Side-chain replacements in a minibinder against a bacterial response regulator

The target is a bacterial response regulator, or possibly one domain of it: MFKGRRYLVAEDNQINRIILTEMLTERGATLEQAQNGKEAVELFAESEPQRFDAVLMDAMMPVMDGYEATRAIRKLPRPDAQTTPIVALTANAYADDVKKALDSGMNAHVGKPFKIADLAKALDELQRDDDR

The starting binder has 73 residues: QPFDKRRYELVVVGSKIDHKKGIVTAFVEWMRDGEVKKTEDVVKPLSLLSKKVVEAVEKDPSKMKEALEYLLA

Predicted complex (target, then binder):
Amino acid sequence: MFKGRRYLVAEDNQINRIILTEMLTERGATLEQAQNGKEAVELFAESEPQRFDAVLMDAMMPVMDGYEATRAIRKLPRPDAQTTPIVALTANAYADDVKKALDSGMNAHVGKPFKIADLAKALDELQRDDDR
Amino acid sequence: QPFDKRRYELVVVGSKIDHKKGIVTAFVEWMRDGEVKKTEDVVKPLSLLSKKVVEAVEKDPSKMKEALEYLLA
């Protein structure tokens, strides 16, 4: 599932970054990390096309939150800005928060704290859409 | 009757490390609508926390709450 994949991870909390990194790298993924939404947009904008298989975006971050960052990524003038999967990492399960994520351009959401199986399921469903 | 954890928020309100036994105990409250509905002590092997997590908590003990909430998810 994750072997050979590359993810951009935006998470301001050090413990969450450590846990996400360990979960994914133990399974063969490579990560680039941002500590806020502005850094995430910069890393994506500076990357070559198709560098990231997905973006894992914490919804609530200082400086620029995940919804703002997603909207900024989707406006970048490059082909993969519209198509790269963006998964929201949210503390809230309310329907309004899910709608806000989707309206910003995110493709899926996973509640925090999460298990690797929940993240894997969300990412696998997004890959199947690419296989049309 | 079984307690349905999906209806409640798990909150770690304290912890205790026993290095001799190699365990961490989380003091947990299950909450809904701002009220504590159930409390429990949850004991886990300390080894379930990675070395990097332990190092981060040693520098800043306030991080233990979130580390344990992830562990107990």

The site has two parts. A target helix presents hydrophobic Ile15, Ile18 and Ile19 among polar Gln14, Asn16 and Glu22, with Asn13 just ahead of it, and a nearby loop adds Pro113 and Phe114. All structures and binding effects here are computed predictions rather than experimental findings.

The binder's Ser50, in a loop, starts out hydrogen-bonded to Glu22, while Lys52 and Val53 of its first helix lie against Ile18. On its second helix, Lys63 bonds to Gln14 and touches Ile15, Glu66 bonds to Asn13 and Asn16, and Tyr70 sits among Asn16, Ile19, Pro113 and Phe114. Its terminal Ala73 rests on Pro113. Each design is compared with the template, meaning the best binder so far.

Let's begin with Ala56Tyr, which is predicted to hurt binding. This first-helix alanine only grazes target Gln14, Ile15 and Ile18, and with tyrosine the binder has no reliable placement. The ring may need more room than the gap offers.

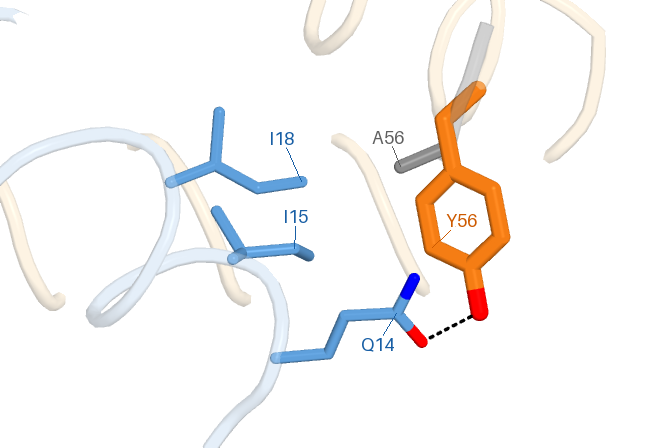
Ala56Tyr beside target Gln14, Ile15 and Ile18, with the old side chain gray, the new one orange and target residues blue. The close-ups each come from a single predicted structure, whose polar contacts are dashed; the text follows the consensus of the predictions, so the two can differ.

Predicted binding after Lys63Leu is on par with the template's. Leucine lies against target Gln14 and Ile15 but cannot keep the hydrogen bond to Gln14. Binder Ala67 gains contact with Ile15 while Glu66 loses its bond to Asn16, so gains and losses may cancel. Lysine stays.

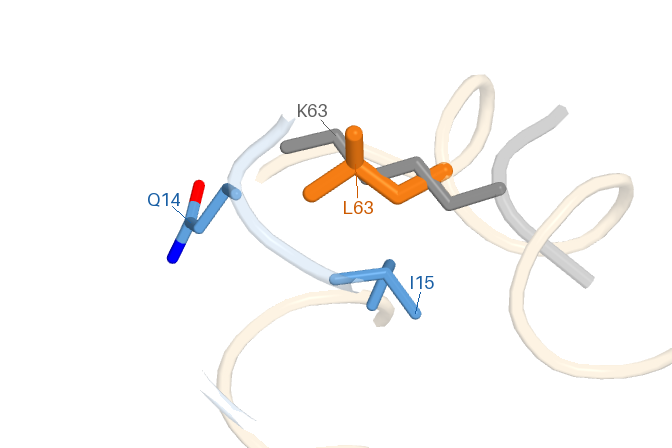
Lys63Leu beside target Gln14 and Ile15.

Next comes Lys52Tyr, and the result is expected to be a looser binder. Lysine leans on target Ile18, whereas the tyrosine variant cannot be placed with confidence. A rigid ring may fit here less easily than a flexible chain.

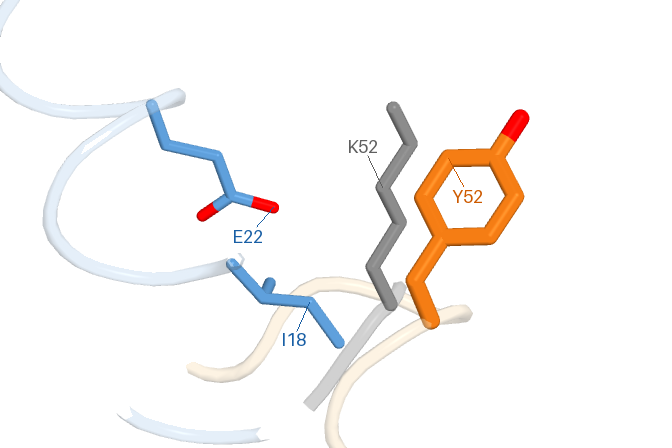
Lys52Tyr with target Ile18 and Glu22.

Should the binder carry Lys52Glu/Ala56Pro/Glu66Leu, its predicted affinity falls. No dependable complex emerges. Proline may distort the first helix, and leucine cannot reproduce Glu66's hydrogen bonds to target Asn13 and Asn16, but the three effects cannot be separated.

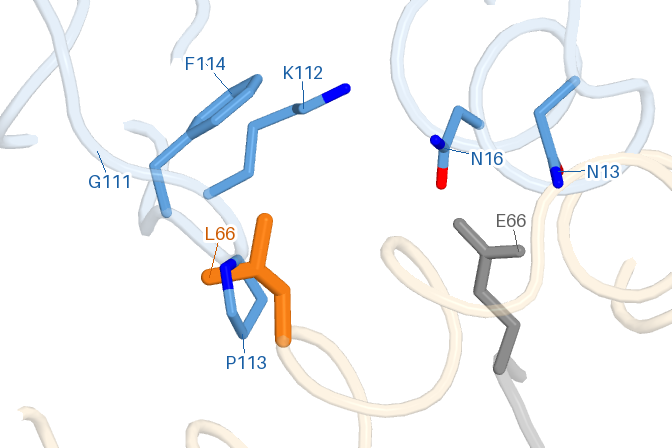
Glu66Leu laid onto the template's pose, near target Asn13, Asn16 and Gly111 through Phe114.

When Val12Pro is modelled, the complex is stabilized. Position 12 lies in the binder's first strand, and neither residue makes steady contact with the target. Elsewhere, binder Tyr70 gains a hydrogen bond to target Asn16, while Glu66 loses its own and settles against Asn13. The effect is presumably indirect, and the contacts do not show how it arises. This design becomes the template.

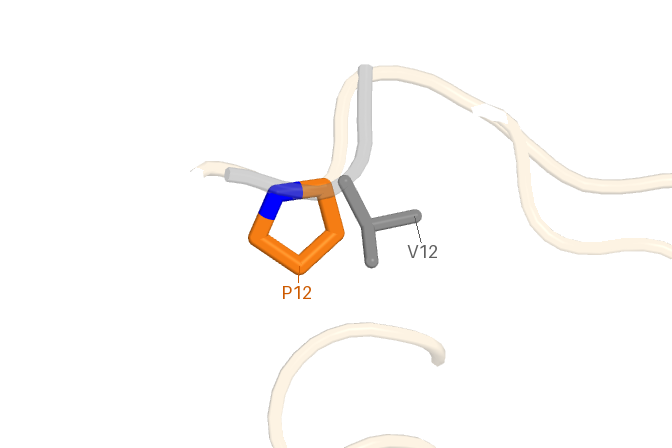
Val12Pro, with the old binder laid onto the new pose and no target residue near enough to draw.

Swapped into the template, Tyr70Ile severely impairs predicted binding. Tyrosine nestles against target Ile19, Pro113 and Phe114 and hydrogen-bonds to Asn16 and the Phe114 backbone. Isoleucine offers neither its reach nor its hydroxyl, and the binder's placement becomes uncertain. Hydrophobicity alone seems insufficient.

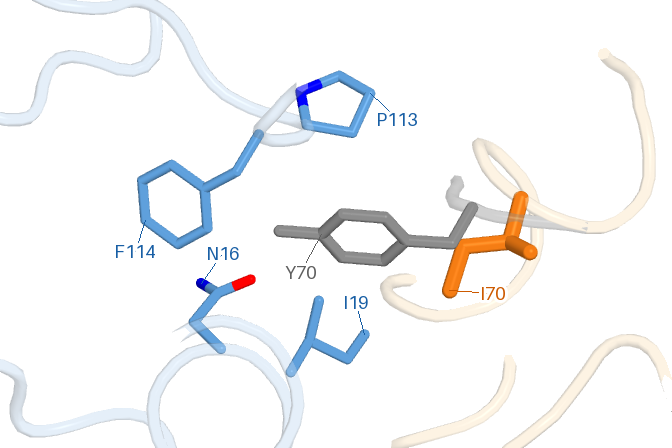
Tyr70Ile laid onto the template's pose, among target Asn16, Ile19, Pro113 and Phe114.

Consider Glu66Ile/Glu69Asp/Ala73Phe, which is predicted to hurt binding badly. In the template, Glu66 bonds to target Asn13 and touches Ile15, while Glu69 and Ala73 only brush Pro113. The variant finds no convincing fit. Losing the polar group at 66 is a plausible cause, though it is not isolated here.

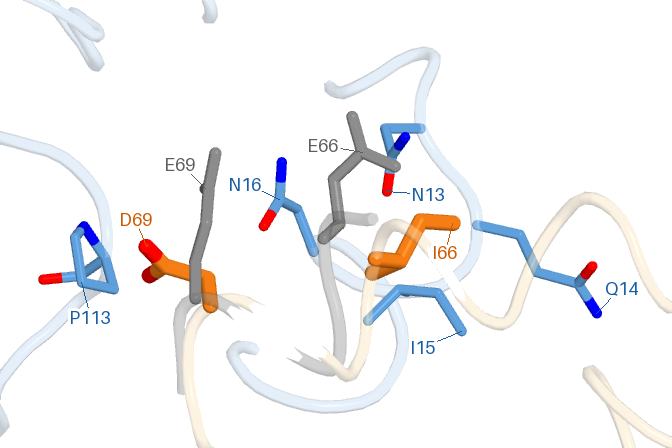
Glu66Ile and Glu69Asp laid onto the template's pose, with target Asn13 through Asn16 and Pro113.

Computed binding after Tyr70Asp is far worse than the template's. With the ring gone, the binder has no well-defined position. Aspartate can accept hydrogen bonds, but it is probably too short to bridge the site, and its charge is a poor match for target Ile19 and Phe114.

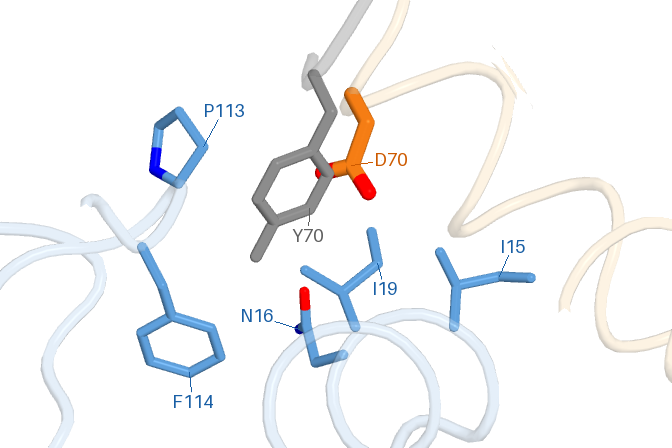
Tyr70Asp laid onto the template's pose, among target Ile15, Asn16, Ile19, Pro113 and Phe114.

The next design is Ser50Gln/Ala56Asn/Glu66Gln, predicted to be a much looser binder. It alters the hydrogen-bond partners of target Glu22 and Asn13 and enlarges the small residue facing the target helix. The resulting complex is too uncertain to say which replacement matters.

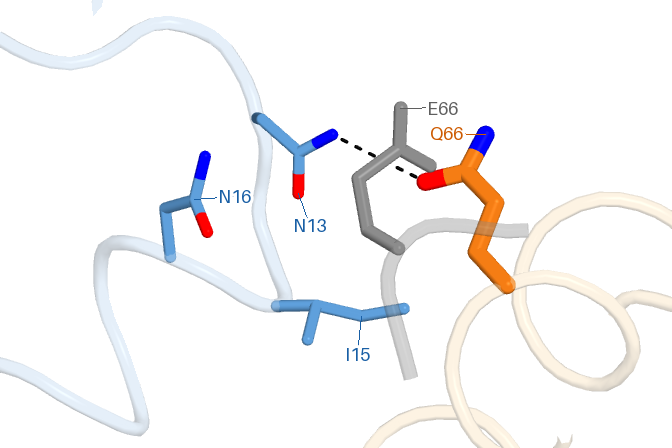
Glu66Gln beside target Asn13, Ile15 and Asn16.

Should the binder carry Ala67Ser, its expected affinity drops sharply. This second-helix alanine makes only glancing contact with target Ile15, yet serine leaves no trustworthy docking. The contacts do not explain so large an effect, though a hydroxyl may be unwelcome in a tight, nonpolar spot.

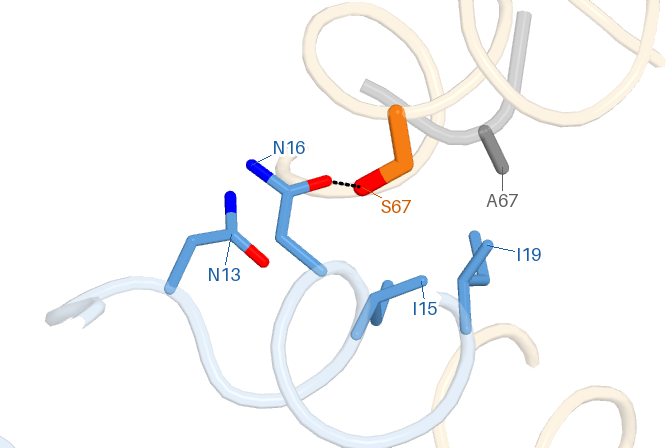
Ala67Ser with target Asn13, Ile15, Asn16 and Ile19.

When Glu69Lys is modelled, the complex becomes more stable. Where glutamate hardly reaches target Pro113 from the second helix, lysine lies against it, probably using its long aliphatic stem. Binder Glu66 also closes on Asn16 and regains that hydrogen bond. Lys69 joins Pro12 in the template.

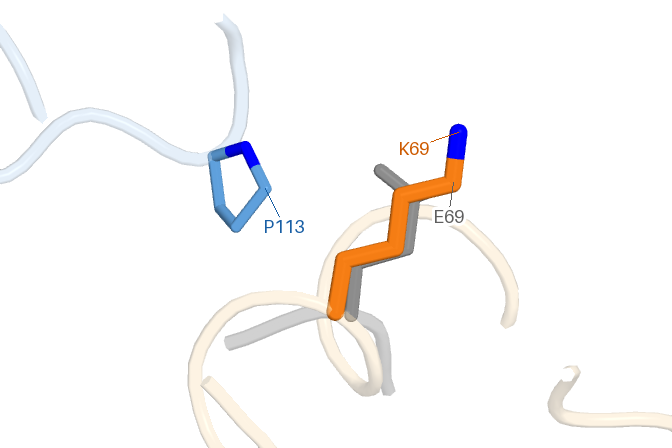
Glu69Lys beside target Pro113.

Introduced into this template, Lys63Gln leaves predicted binding about the same. Glutamine keeps the contact with target Ile15 but gives up both packing and hydrogen bonding with Gln14. As with leucine, that bond looks dispensable. The template is unchanged.

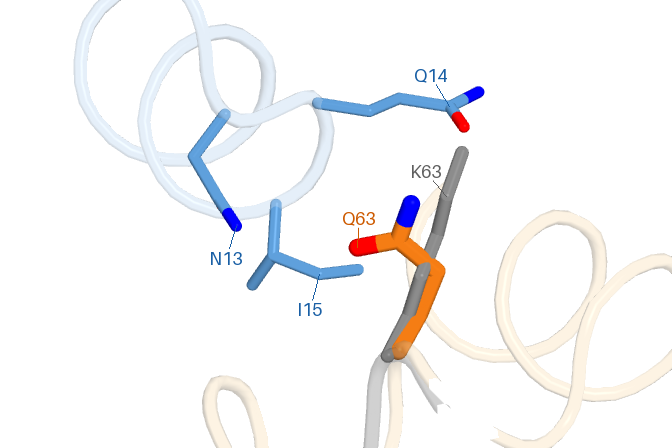
Lys63Gln with target Asn13, Gln14 and Ile15.

Now take Val53Leu, which is predicted to weaken binding. Valine rests on target Ile18, and leucine spreads across Ile15, Ile18 and Ile19. Wider hydrophobic contact would normally seem attractive, so the contacts do not explain the loss. Perhaps the longer side chain holds the helices slightly apart.

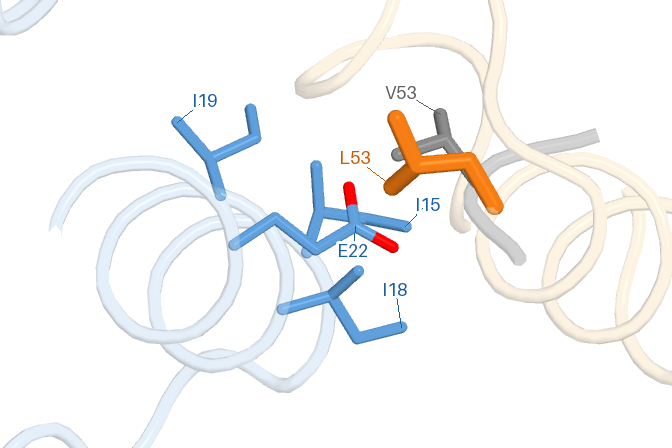
Val53Leu facing target Ile15, Ile18, Ile19 and Glu22.

Modelled binding after Lys52Asn roughly matches the template's. Contact with target Ile18 gives way to a hydrogen bond with Glu22, apparently an even trade. The position seems to accept a small polar residue more readily than tyrosine, but lysine is retained.

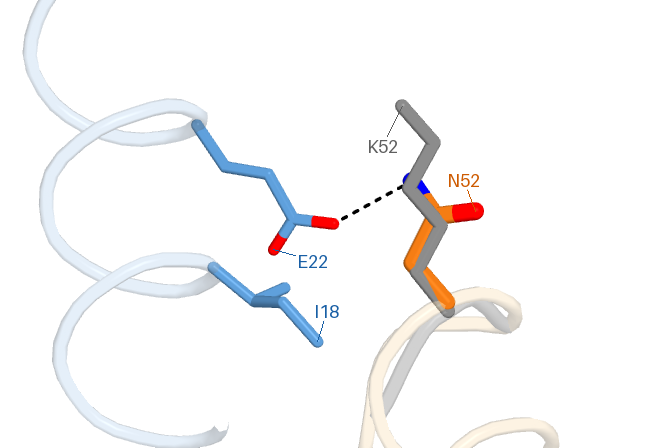
Lys52Asn with target Ile18 and Glu22.

With Lys69Tyr under evaluation, the prediction is a looser binder. Tyrosine only skims target Pro113, and a new contact between binder Tyr70 and Ile15 evidently does not compensate. The ring may be less able than lysine to settle over the proline.

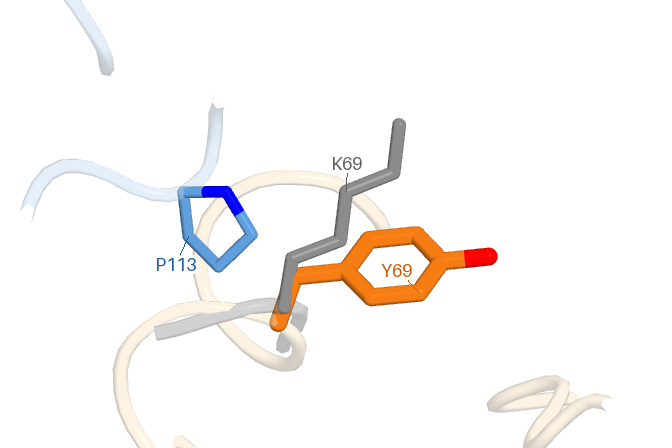
Lys69Tyr beside target Pro113.

Should the binder carry Gly14Lys/Lys63Gln/Ala73Phe, its predicted affinity rises. Binder Lys14, in the first strand, makes no lasting target contact. Gln63 hydrogen-bonds to target Asn13 in place of Gln14 and still touches Ile15, while Phe73 brings a larger side chain to Pro113. Binder Val53 and Tyr70 also gain contact with Ile15, and Ala56 with Gln14. Lys63Gln alone is neutral, so the gain presumably needs at least one of the others. All three are carried forward.

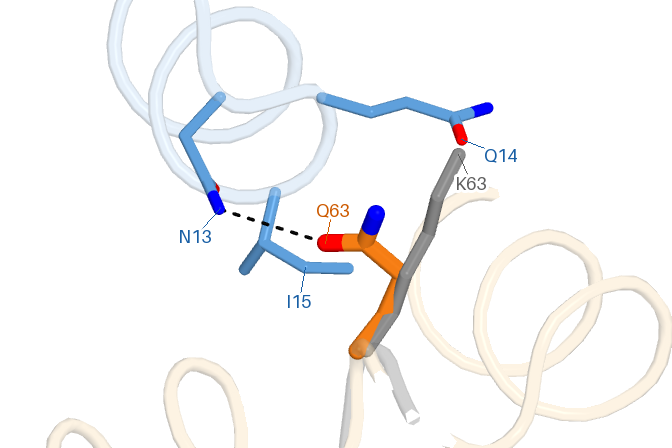
Lys63Gln near target Asn13, Gln14 and Ile15.

When Glu66Phe is modelled, the complex is destabilized. The ring still touches target Asn13 and Ile15, but Asn16 loses its hydrogen bonds to both position 66 and Tyr70. Binder Val53 also parts from Ile19, and Tyr70 from Ile15. New contacts, from binder Arg6 to target Gly111 and from Phe73 to Phe114 and Lys115, apparently cannot make up for this.

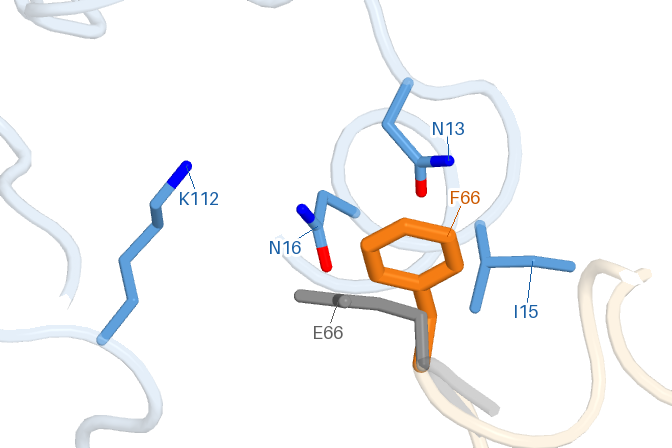
Glu66Phe with target Asn13, Ile15, Asn16 and Lys112.

Swapped into the template, Glu66Lys/Ala67Asn/Tyr70Val greatly impairs predicted binding. It replaces the side chains bonded to target Asn16 and enlarges the alanine beside Ile15, and no credible arrangement remains. Each position is sensitive to other single replacements, so all three may contribute.

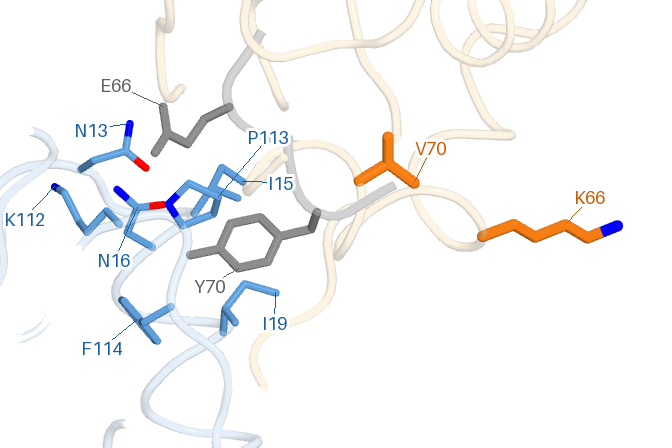
Tyr70Val and Glu66Lys laid onto the template's pose, with target Asn13, Ile15, Asn16, Ile19 and Lys112 through Phe114.

The best design overall carries Val12Pro/Gly14Lys/Lys63Gln/Glu69Lys/Ala73Phe. It has a confidently modelled interface and is predicted to bind far better than the starting binder. Its sequence is: QPFDKRRYELVPVKSKIDHKKGIVTAFVEWMRDGEVKKTEDVVKPLSLLSKKVVEAVEKDPSQMKEALKYLLF

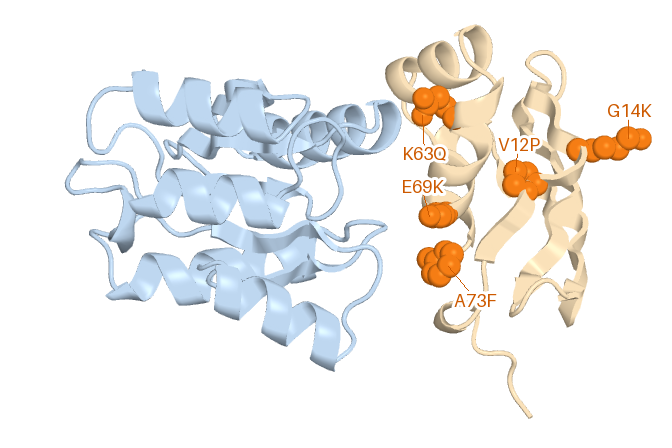
The whole final complex, with the target pale blue, the binder pale orange and side chains that differ from the start as orange spheres.

For this target, the predictions favor a binder that joins the isoleucine-rich helix to the Pro113 loop while satisfying Asn16. Binder Tyr70 is central, with a ring for the hydrophobic surface and a hydroxyl for hydrogen bonding, and Glu66 supplies a further polar partner for Asn16. Against Pro113 they favor lysine at 69. They also favor proline at 12, away from the interface, whereas Lys14, Gln63 and Phe73 are supported only as a set.

Facing the target helix, the predictions favor compact nonpolar residues: valine at 53 and alanine at 56 and 67. Ser50 keeps its bond to target Glu22, though it is never varied alone. Position 63 tolerates lysine, leucine or glutamine, and 52 lysine or asparagine. The things to avoid are a shorter side chain at 70, a polar one at 67, extra bulk at 53 or 56, and aromatic rings at 52, 66 or 69, even where they add contacts.